Client: My target is an antibiotic biosynthesis monooxygenase from Bacteroidota: MIVRIVTMEFKRENIEAFKKVFEEKKERIRSFSGCQYLELLQGTDARNNIFTTYSHWQSEEDLNNYRYSDLFKETWTETKALFSKKAVATSFTKLHTLG

My starting antibody Fv is: VH: EVKLQESGPSLVKPSQTLSLTCSVTGDSITNPYWSWIRQFPGNRLEYMGFVDEEIPPIYNPSLKSRISITRDTSKNQYYLDLNSVTTEDTAVYYCANDDLDYWGQGTTVTVSS VL: DIELTQSPATLSVTPGNSVSISCRASQSLLGSSGFYSLFWYQQKSHESPRLLIKYASERASGIPSRFSGSGSGTDFTLSINSVETEDLAVYFCQQAKNIHPTFGGGTKLEIK

Computed backbone of the complex, before any changes:
């Protein structure tokens, strides 16, 4: 299982536009083959223009199949237009989970 | 400031492979998406494809069997290889960043016997 | 792929007058964000293309205010108010709605 974390900082006037993009795409992303979990996080207080997607993928191959898809490229092209800074994306292998 | 500069041969014979280098300064090619575009005589522009650190390159379907775009992060360079060229591949070749707001100066490649 | 049709192919204008260049897309360029992925470029002789307009209507950094973009859906316009002699160039539209960007055929602006 791969954990994928993408952190994005938006121009404040573009926050609502980004939420629309995610709202329209979220079900298709969550239903993509190999996607096991998806959530969108918003920064608190003065950091509320910072958003993070947190997702679980069955394998790196499944994540890459998503990232090569038309769904991903269309979504990313629209989303990156709204940024104030380049996004940061990192993949992780889960080492420990504590209940 | 991001700067891109193409380099490579100006003359290539038919059936050979055209190989070009793009040198990038002012940004890291580990950032997403670095592109090749070409411009034919008569001004028509054609997007050829891009390379990314995390996904395989995406190519224009008309070139898929002949094109390869690769990178060398240690040199901050990316490359275009176009196999089996014909005179119809004669063009000005540009490298550009993801947003296509920074372009190289372009390099003219003539395919001729 | 999305085809872009520019018109006219050539424009002739006296300095100080205004012109409009049309770009028509074979399908809507409206994104989920509400933005249109349509861009305009200027290319002067022996130079690489220069980005003028982003997302149909947003001027790129350093672009004079006499350049403006408008349009929606499939129909887009680049306007140049009070054309100057330095505006002699070929102008291109470009779409990034799908994974394969495409360019219009270009419009050559000539100065009388």
């Amino acid at each position: 299982m791969i954990v994928r974390i993408v952190t994005m900082e938006f121009k404040r006037e573009n926050i609502e536009a980004f939420k629309k993009v995610f709202e329209e795409k979220k079900e298709r992303i969550r239903s993509f083959s190999g996607c096991q979990y998806l959530e969108l996080l918003q920064g608190t207080d003065a950091r509320n223009n910072i958003f993070t997607t947190y997702s679980h993928w069955q394998s790196e191959e499944d994540l890459n199949n998503y990232r090569y898809s038309d769904l991903f490229k269309e979504t990313w092209t629209e989303t990156k237009a709204l940024f104030s800074k380049k996004a940061v994306a990192t993949s992780f292998t889960k080492l420990h989970t504590l209940g | 400031e991001v700067k891109l500069q193409e380099s490579g041969p100006s003359l290539v014979k038919p059936s050979q492979t055209l190989s070009l280098t793009c040198s990038v300064t002012g940004d890291s090619i580990t950032n997403p998406y670095w592109s090749w575009i070409r411009q034919f005589p008569g001004n028509r522009l054609e997007y050829m494809g891009f390379v990314d650190e995390e996904i395989p390159p995406i190519y224009n379907p008309s070139l898929k069997s002949r094109i390869s775009i690769t990178r060398d992060t240690s040199k901050n360079q990316y490359y275009l290889d176009l196999n089996s060229v014909t005179t119809e591949d004669t063009a000005v070749y540009y490298c550009a960043n993801d947003d296509l707001d920074y372009w190289g100066q372009g390099t003219t490649v003539t395919v001729s016997s | 792929d999305i085809e872009l049709t520019q018109s006219p192919a050539t424009l002739s204008v006296t300095p100080g007058n205004s012109v409009s260049i049309s770009c028509r897309a074979s399908q809507s360029l409206l994104g989920s964000s509400g933005f249109y992925s349509l861009f305009w470029y200027q290319q002067k002789s022996h130079e690489s293309p220069r980005l003028l307009i982003k997302y149909a209507s947003e001027r790129a950094s350093g672009i004079p205010s006499r350049f403006s973009g408008s349009g929606s859906g499939t129909d887009f316009t680049l306007s140049i108010n009070s054309v100057e002699t330095e505006d002699l160039a070929v102008y291109f539209c470009q779409q990034a709605k799908n994974i394969h960007p495409t360019f219009g055929g270009g419009t050559k602006l000539e100065i009388k």

Where do they meet?

Consultant: On a mostly helical surface, with the heavy chain facing target residues including R4, W76, K80 and K86, and the light chain V21, E24 and L82. Every structure and outcome here is computed, not measured. H: and L: mark the antibody chains, target residues have no prefix, and numbering is sequential along each chain.

Client: L:Y55 rests against A81. Say whether Y to F at position L:55 raises binding.

Consultant: It doesn't; predicted binding is flat, so the start remains the reference, our best design so far. Phenylalanine still meets A81, suggesting the hydroxyl is dispensable.

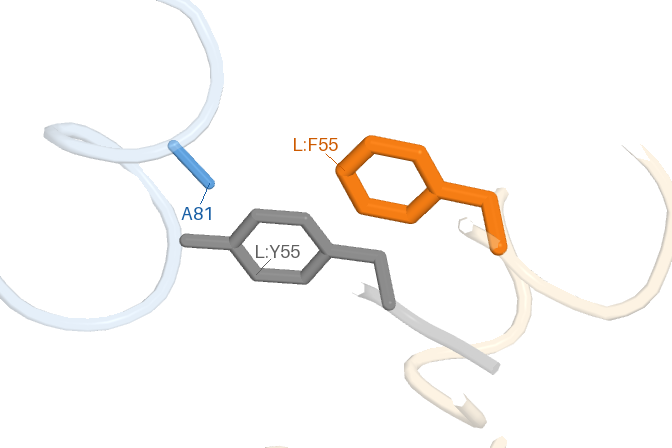
Y to F at position L:55 beside A81, with the old side chain gray, the new orange and the target blue. These views use one predicted model apiece and draw its polar contacts as dashes; the description keeps to bonds found in a majority of the models.

Client: H:Y33 contacts W76, and H:P56 contacts Y68. Does Y to I at position H:33 with P to D at position H:56 improve affinity?

Consultant: No, predicted affinity drops. The mutant has no reliable placement, and neither mutation can be blamed alone.

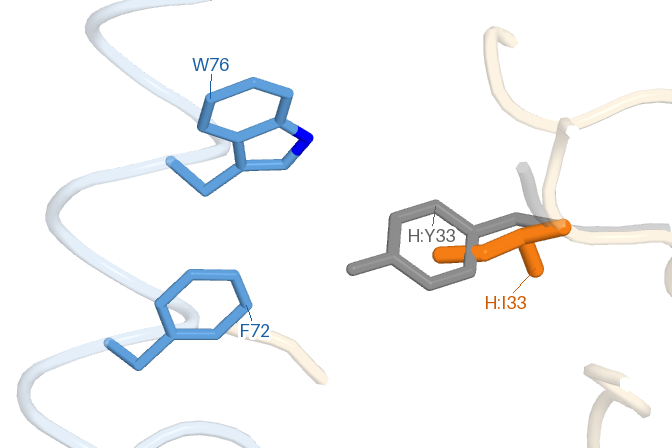
Y to I at position H:33, overlaid on the earlier pose near F72 and W76.

Client: L:G31 grazes E78, and L:I99 leans on K73. Your verdict on G to T at position L:31 with I to L at position L:99: help, hindrance or neither?

Consultant: A predicted hindrance. The pose is uncertain, so contacts cannot explain it.

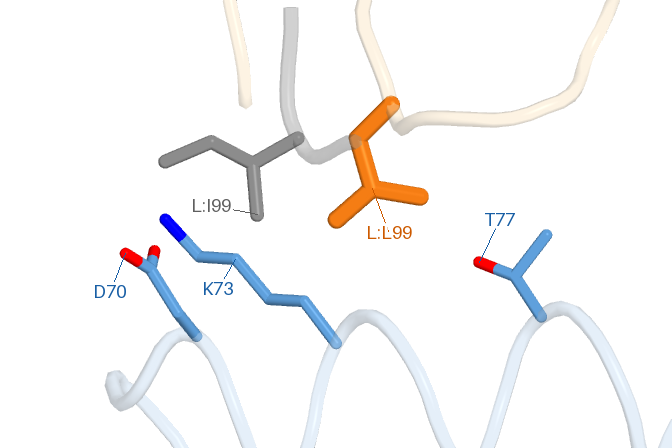
I to L at position L:99, with D70, K73 and T77.

Client: Y to D at position H:33, replacing the ring against W76: good idea or bad?

Consultant: Good idea; modelled affinity rises, and this becomes the reference. H:D33 forms a salt bridge with K80. H:D52 gains bonds to W76 and K80, and H:E53 pairs with K86, though H:N31 leaves it. A small acid probably suits this lysine-rich patch and lets its neighbours approach.

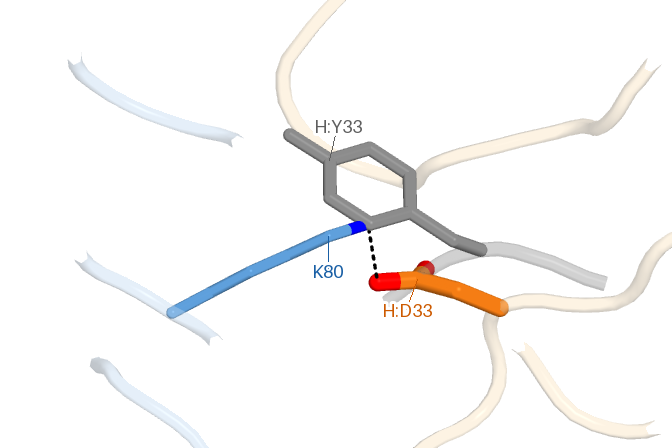
Y to D at position H:33 near K80, overlaid on the new pose.

Client: Say whether D to E at position H:33, lengthening that partner of K80, raises binding.

Consultant: It doesn't; it lowers predicted binding. Glutamate reaches both K73 and K80, but the pose shifts and H:D52 loses its bonds to W76 and K80. Length seems to matter alongside charge.

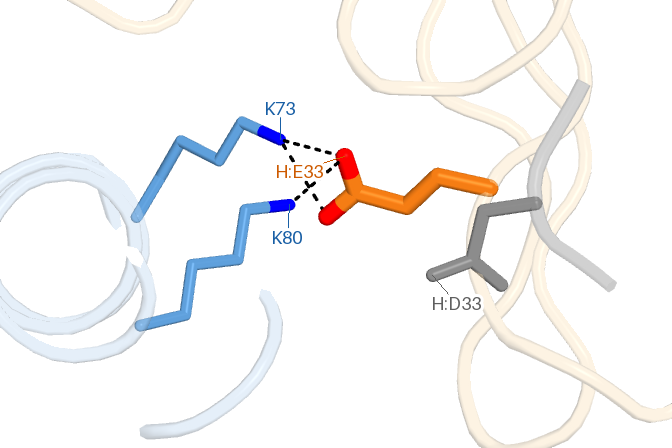
D to E at position H:33 near K73 and K80, overlaid on the new pose.

Client: H:T30 only brushes K86. Does T to L at position H:30 improve affinity?

Consultant: No, computed affinity is steady. Leucine hardly reaches K86 either, so its extra bulk apparently goes unused.

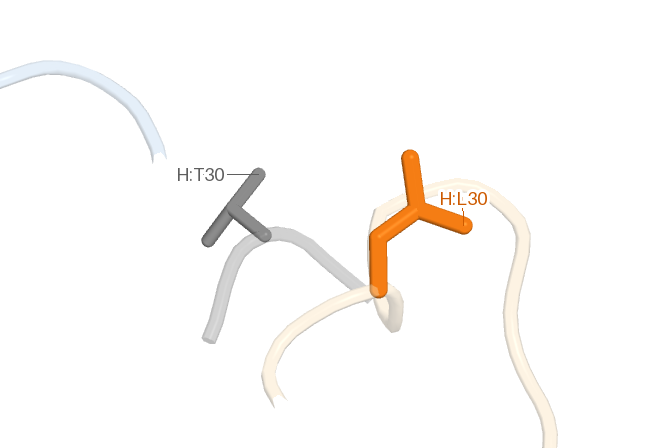
T to L at position H:30, overlaid on the new pose.

Client: H:P32 also skims K86. What is your verdict on P to M at position H:32?

Consultant: A predicted help, and the new reference. H:M32 makes a backbone hydrogen bond with K86, and H:D33 adds a salt bridge to it, although positive H:R71 is now nearby. Removing proline may free the loop to engage the lysine.

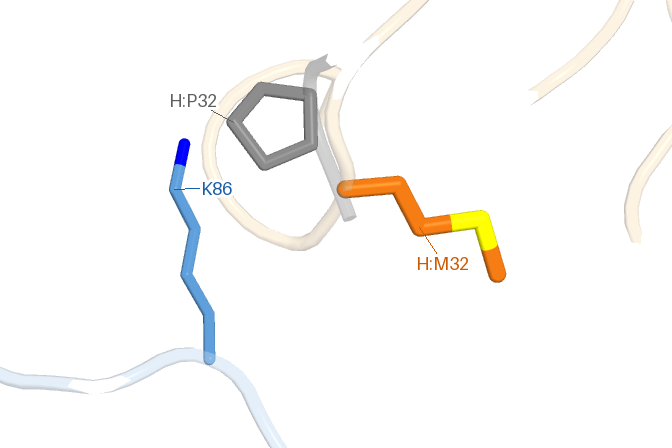
P to M at position H:32, with K86.

Client: G to A at position L:31, at the fringe of E78: good idea or bad?

Consultant: Neither, really; expected binding holds steady. Alanine stays marginal to E78, so a methyl seems merely tolerated.

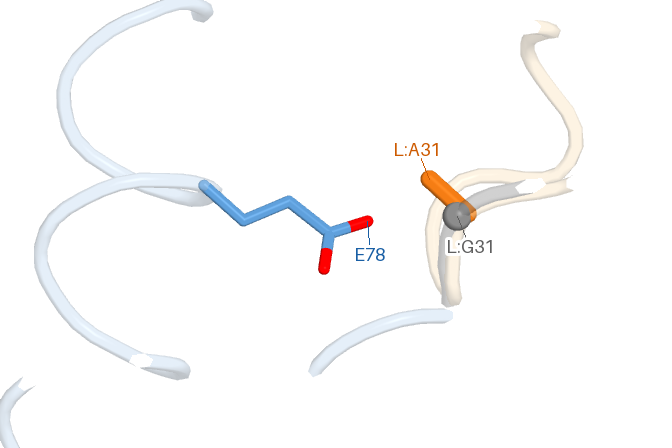
G to A at position L:31, with E78.

Client: H:I55 nestles against F72, K73 and W76. Say whether I to D at position H:55 raises binding.

Consultant: It doesn't; predicted binding falls sharply. Aspartate pairs with R4 and R67, but the antibody shifts, H:D33 and H:D52 lose their bridges to K80, and H:D52 its bond to W76. The new charge pairs apparently cannot replace that network and the hydrophobic packing.

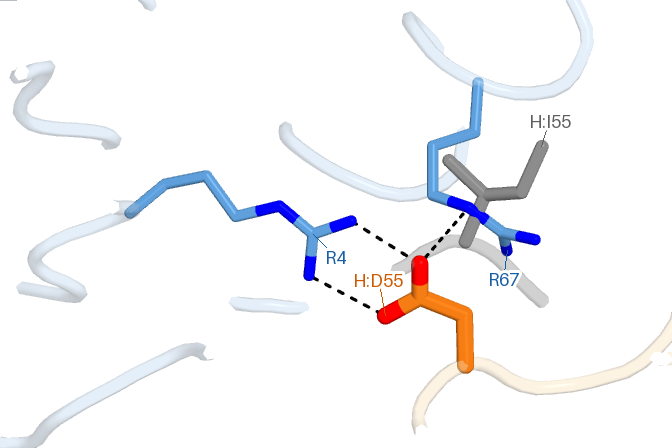
I to D at position H:55 near R4 and R67, overlaid on the new pose.

Client: L:S33 touches A17 and hydrogen-bonds to E78 through backbone and side chain. Does S to Y at position L:33 improve affinity?

Consultant: No, modelled affinity drops steeply. No dependable pose emerges, so crowding by the large ring is only a guess.

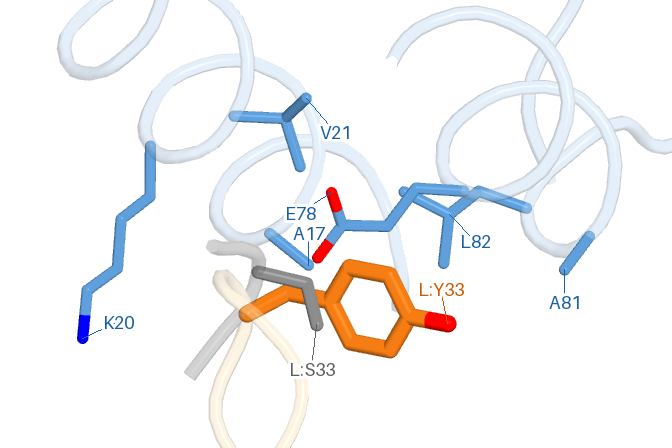
S to Y at position L:33, among A17, V21, E78 and L82.

Client: H:I29 has no lasting target contact, and H:I58 just reaches T77. Your verdict on I to V at both positions H:29 and H:58?

Consultant: Neither help nor hindrance is predicted. Neither valine holds a contact, and there was probably little to lose.

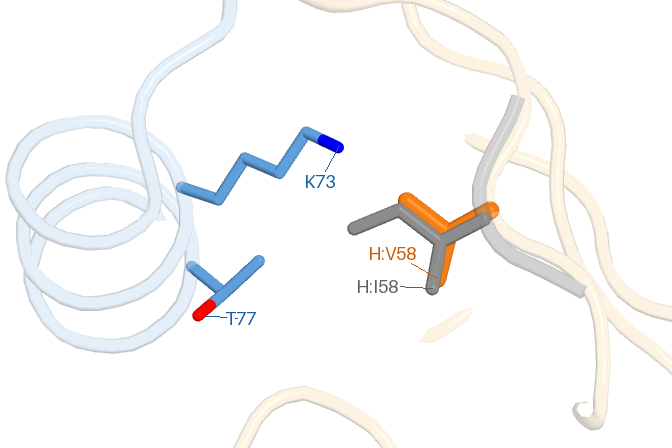
I to V at position H:58, with K73 and T77.

Client: L:Y55 now only grazes A81 and L82. Y to W at position L:55: good idea or bad?

Consultant: Neither; computed binding holds steady, so tyrosine stays. Tryptophan lies against A81, but the three aromatic rings look interchangeable here.

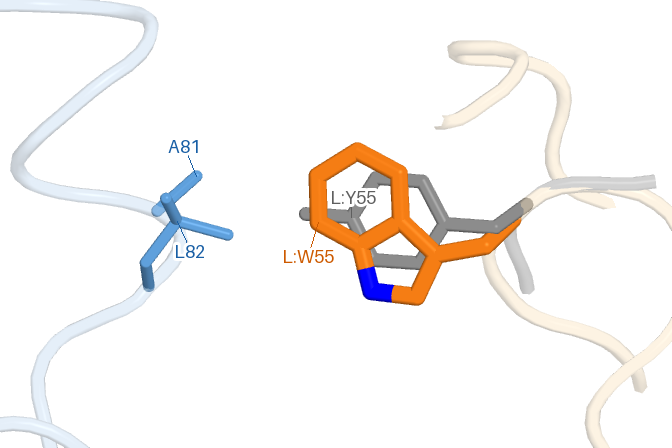
Y to W at position L:55, with A81 and L82.

Client: L:S32 sits against V21 and E24, hydrogen-bonds to E24 and has a backbone bond with E78. Say whether S to V at position L:32 raises binding.

Consultant: It doesn't; it lowers expected binding. The packing and backbone bond survive, but the E24 hydrogen bond goes, as does a bridge from H:E54 to R67. A branched, nonpolar group may suit these charged surroundings poorly.

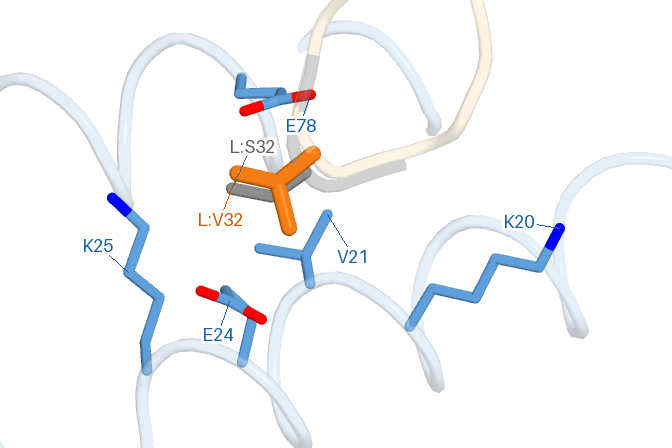
S to V at position L:32, with V21, E24, K25 and E78.

Client: L:F35 lies against A17 and L82. Does F to Y at position L:35 improve affinity?

Consultant: Yes, predicted affinity improves, making this the reference. Tyrosine keeps both contacts and hydrogen-bonds to N14 and the backbone of E13. Its hydroxyl likely adds polar anchoring at no cost in packing.

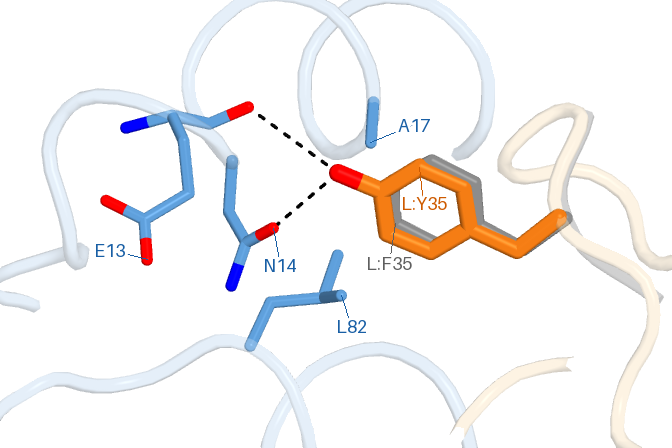
F to Y at position L:35, with E13, N14, A17 and L82.

Client: H:E53 pairs with K86, while H:D99 scarcely meets A81. Your verdict on E to D at position H:53 with D to Q at position H:99?

Consultant: A predicted help, and both enter the reference. H:D53 keeps the salt bridge and also presses against K86, while H:Q99 settles on A81. Closer packing may explain it, but the credit cannot be divided.

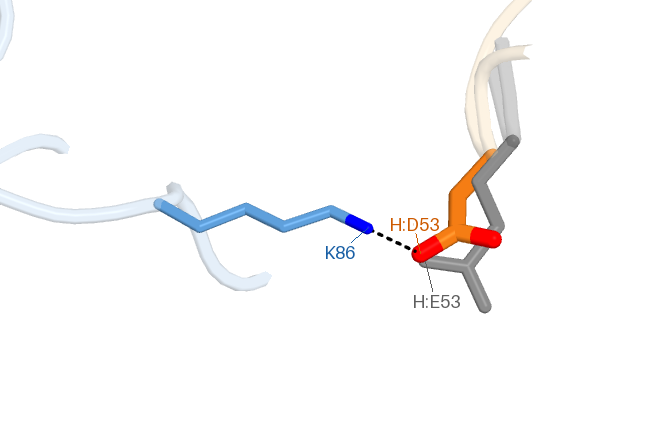
E to D at position H:53, with K86.

Client: H:D98 forms a salt bridge with K80. D to N at position H:98: good idea or bad?

Consultant: Bad idea; modelled binding drops. Asparagine hardly contacts K80, H:M32 loses its K86 bond, and H:Q99 its A81 packing. Since the amide is similar in size, the charge probably matters.

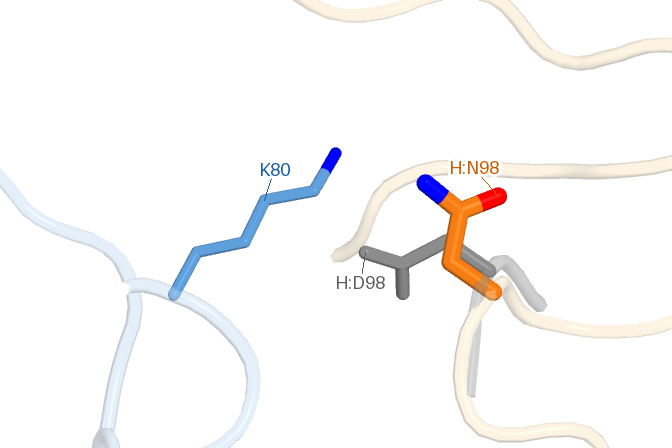
D to N at position H:98, with K80.

Client: Say whether S to D at position L:32, replacing the serine against V21, E24 and E78, raises binding.

Consultant: It doesn't; predicted binding is flat. Aspartate keeps the packing and backbone bond but loses the E24 hydrogen bond. A new salt bridge to K25 plausibly offsets that loss and repulsion from E24 and E78.

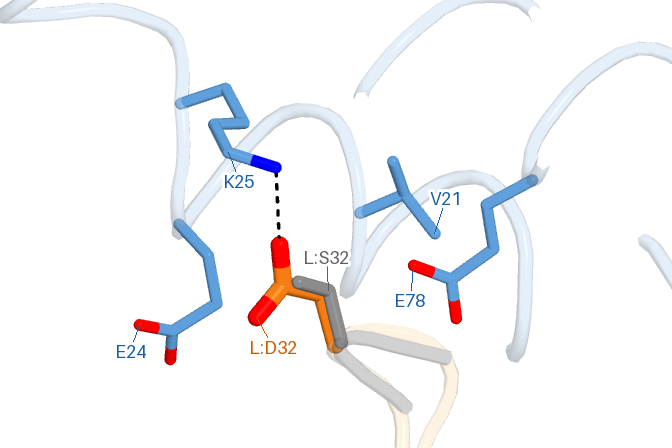
S to D at position L:32, with V21, E24, K25 and E78.

Client: Which design is best overall?

Consultant: This one, predicted to bind far better than the start, with a confidently modelled interface: VH: EVKLQESGPSLVKPSQTLSLTCSVTGDSITNMDWSWIRQFPGNRLEYMGFVDDEIPPIYNPSLKSRISITRDTSKNQYYLDLNSVTTEDTAVYYCANDQLDYWGQGTTVTVSS VL: DIELTQSPATLSVTPGNSVSISCRASQSLLGSSGYYSLFWYQQKSHESPRLLIKYASERASGIPSRFSGSGSGTDFTLSINSVETEDLAVYFCQQAKNIHPTFGGGTKLEIK

It carries P to M at position H:32, Y to D at position H:33, E to D at position H:53, D to Q at position H:99 and F to Y at position L:35.

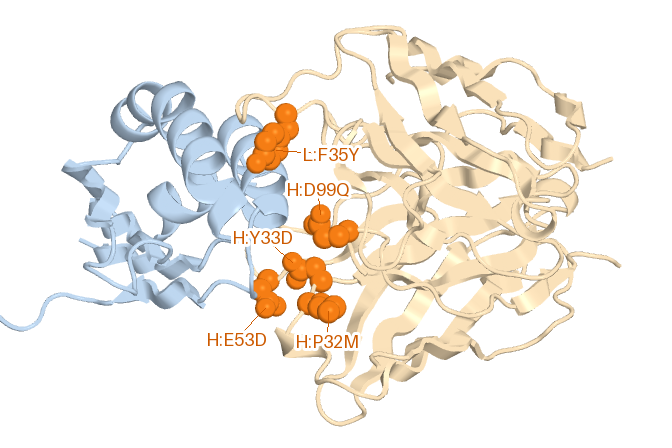
The final complex, with the target pale blue, the binder pale orange and side chains changed from the start as orange spheres.

Client: What does this target want from a binder?

Consultant: The predictions favor short acids around K80 and K86, at H:33, H:52, H:53 and H:98, with methionine preferred over proline at H:32. H:E54 pairs with R4 and R67, while hydrophobic H:I55 covers F72 and W76. On the light chain, they favor small polar residues at L:32 and L:33, and tyrosine at L:35 to combine packing with hydrogen bonds.

They argue against lengthening the acid at H:33, neutralizing H:98, or placing an acid at H:55, valine at L:32 or a bulky ring at L:33. An extra salt bridge looks a poor trade whenever it disrupts the network around K80.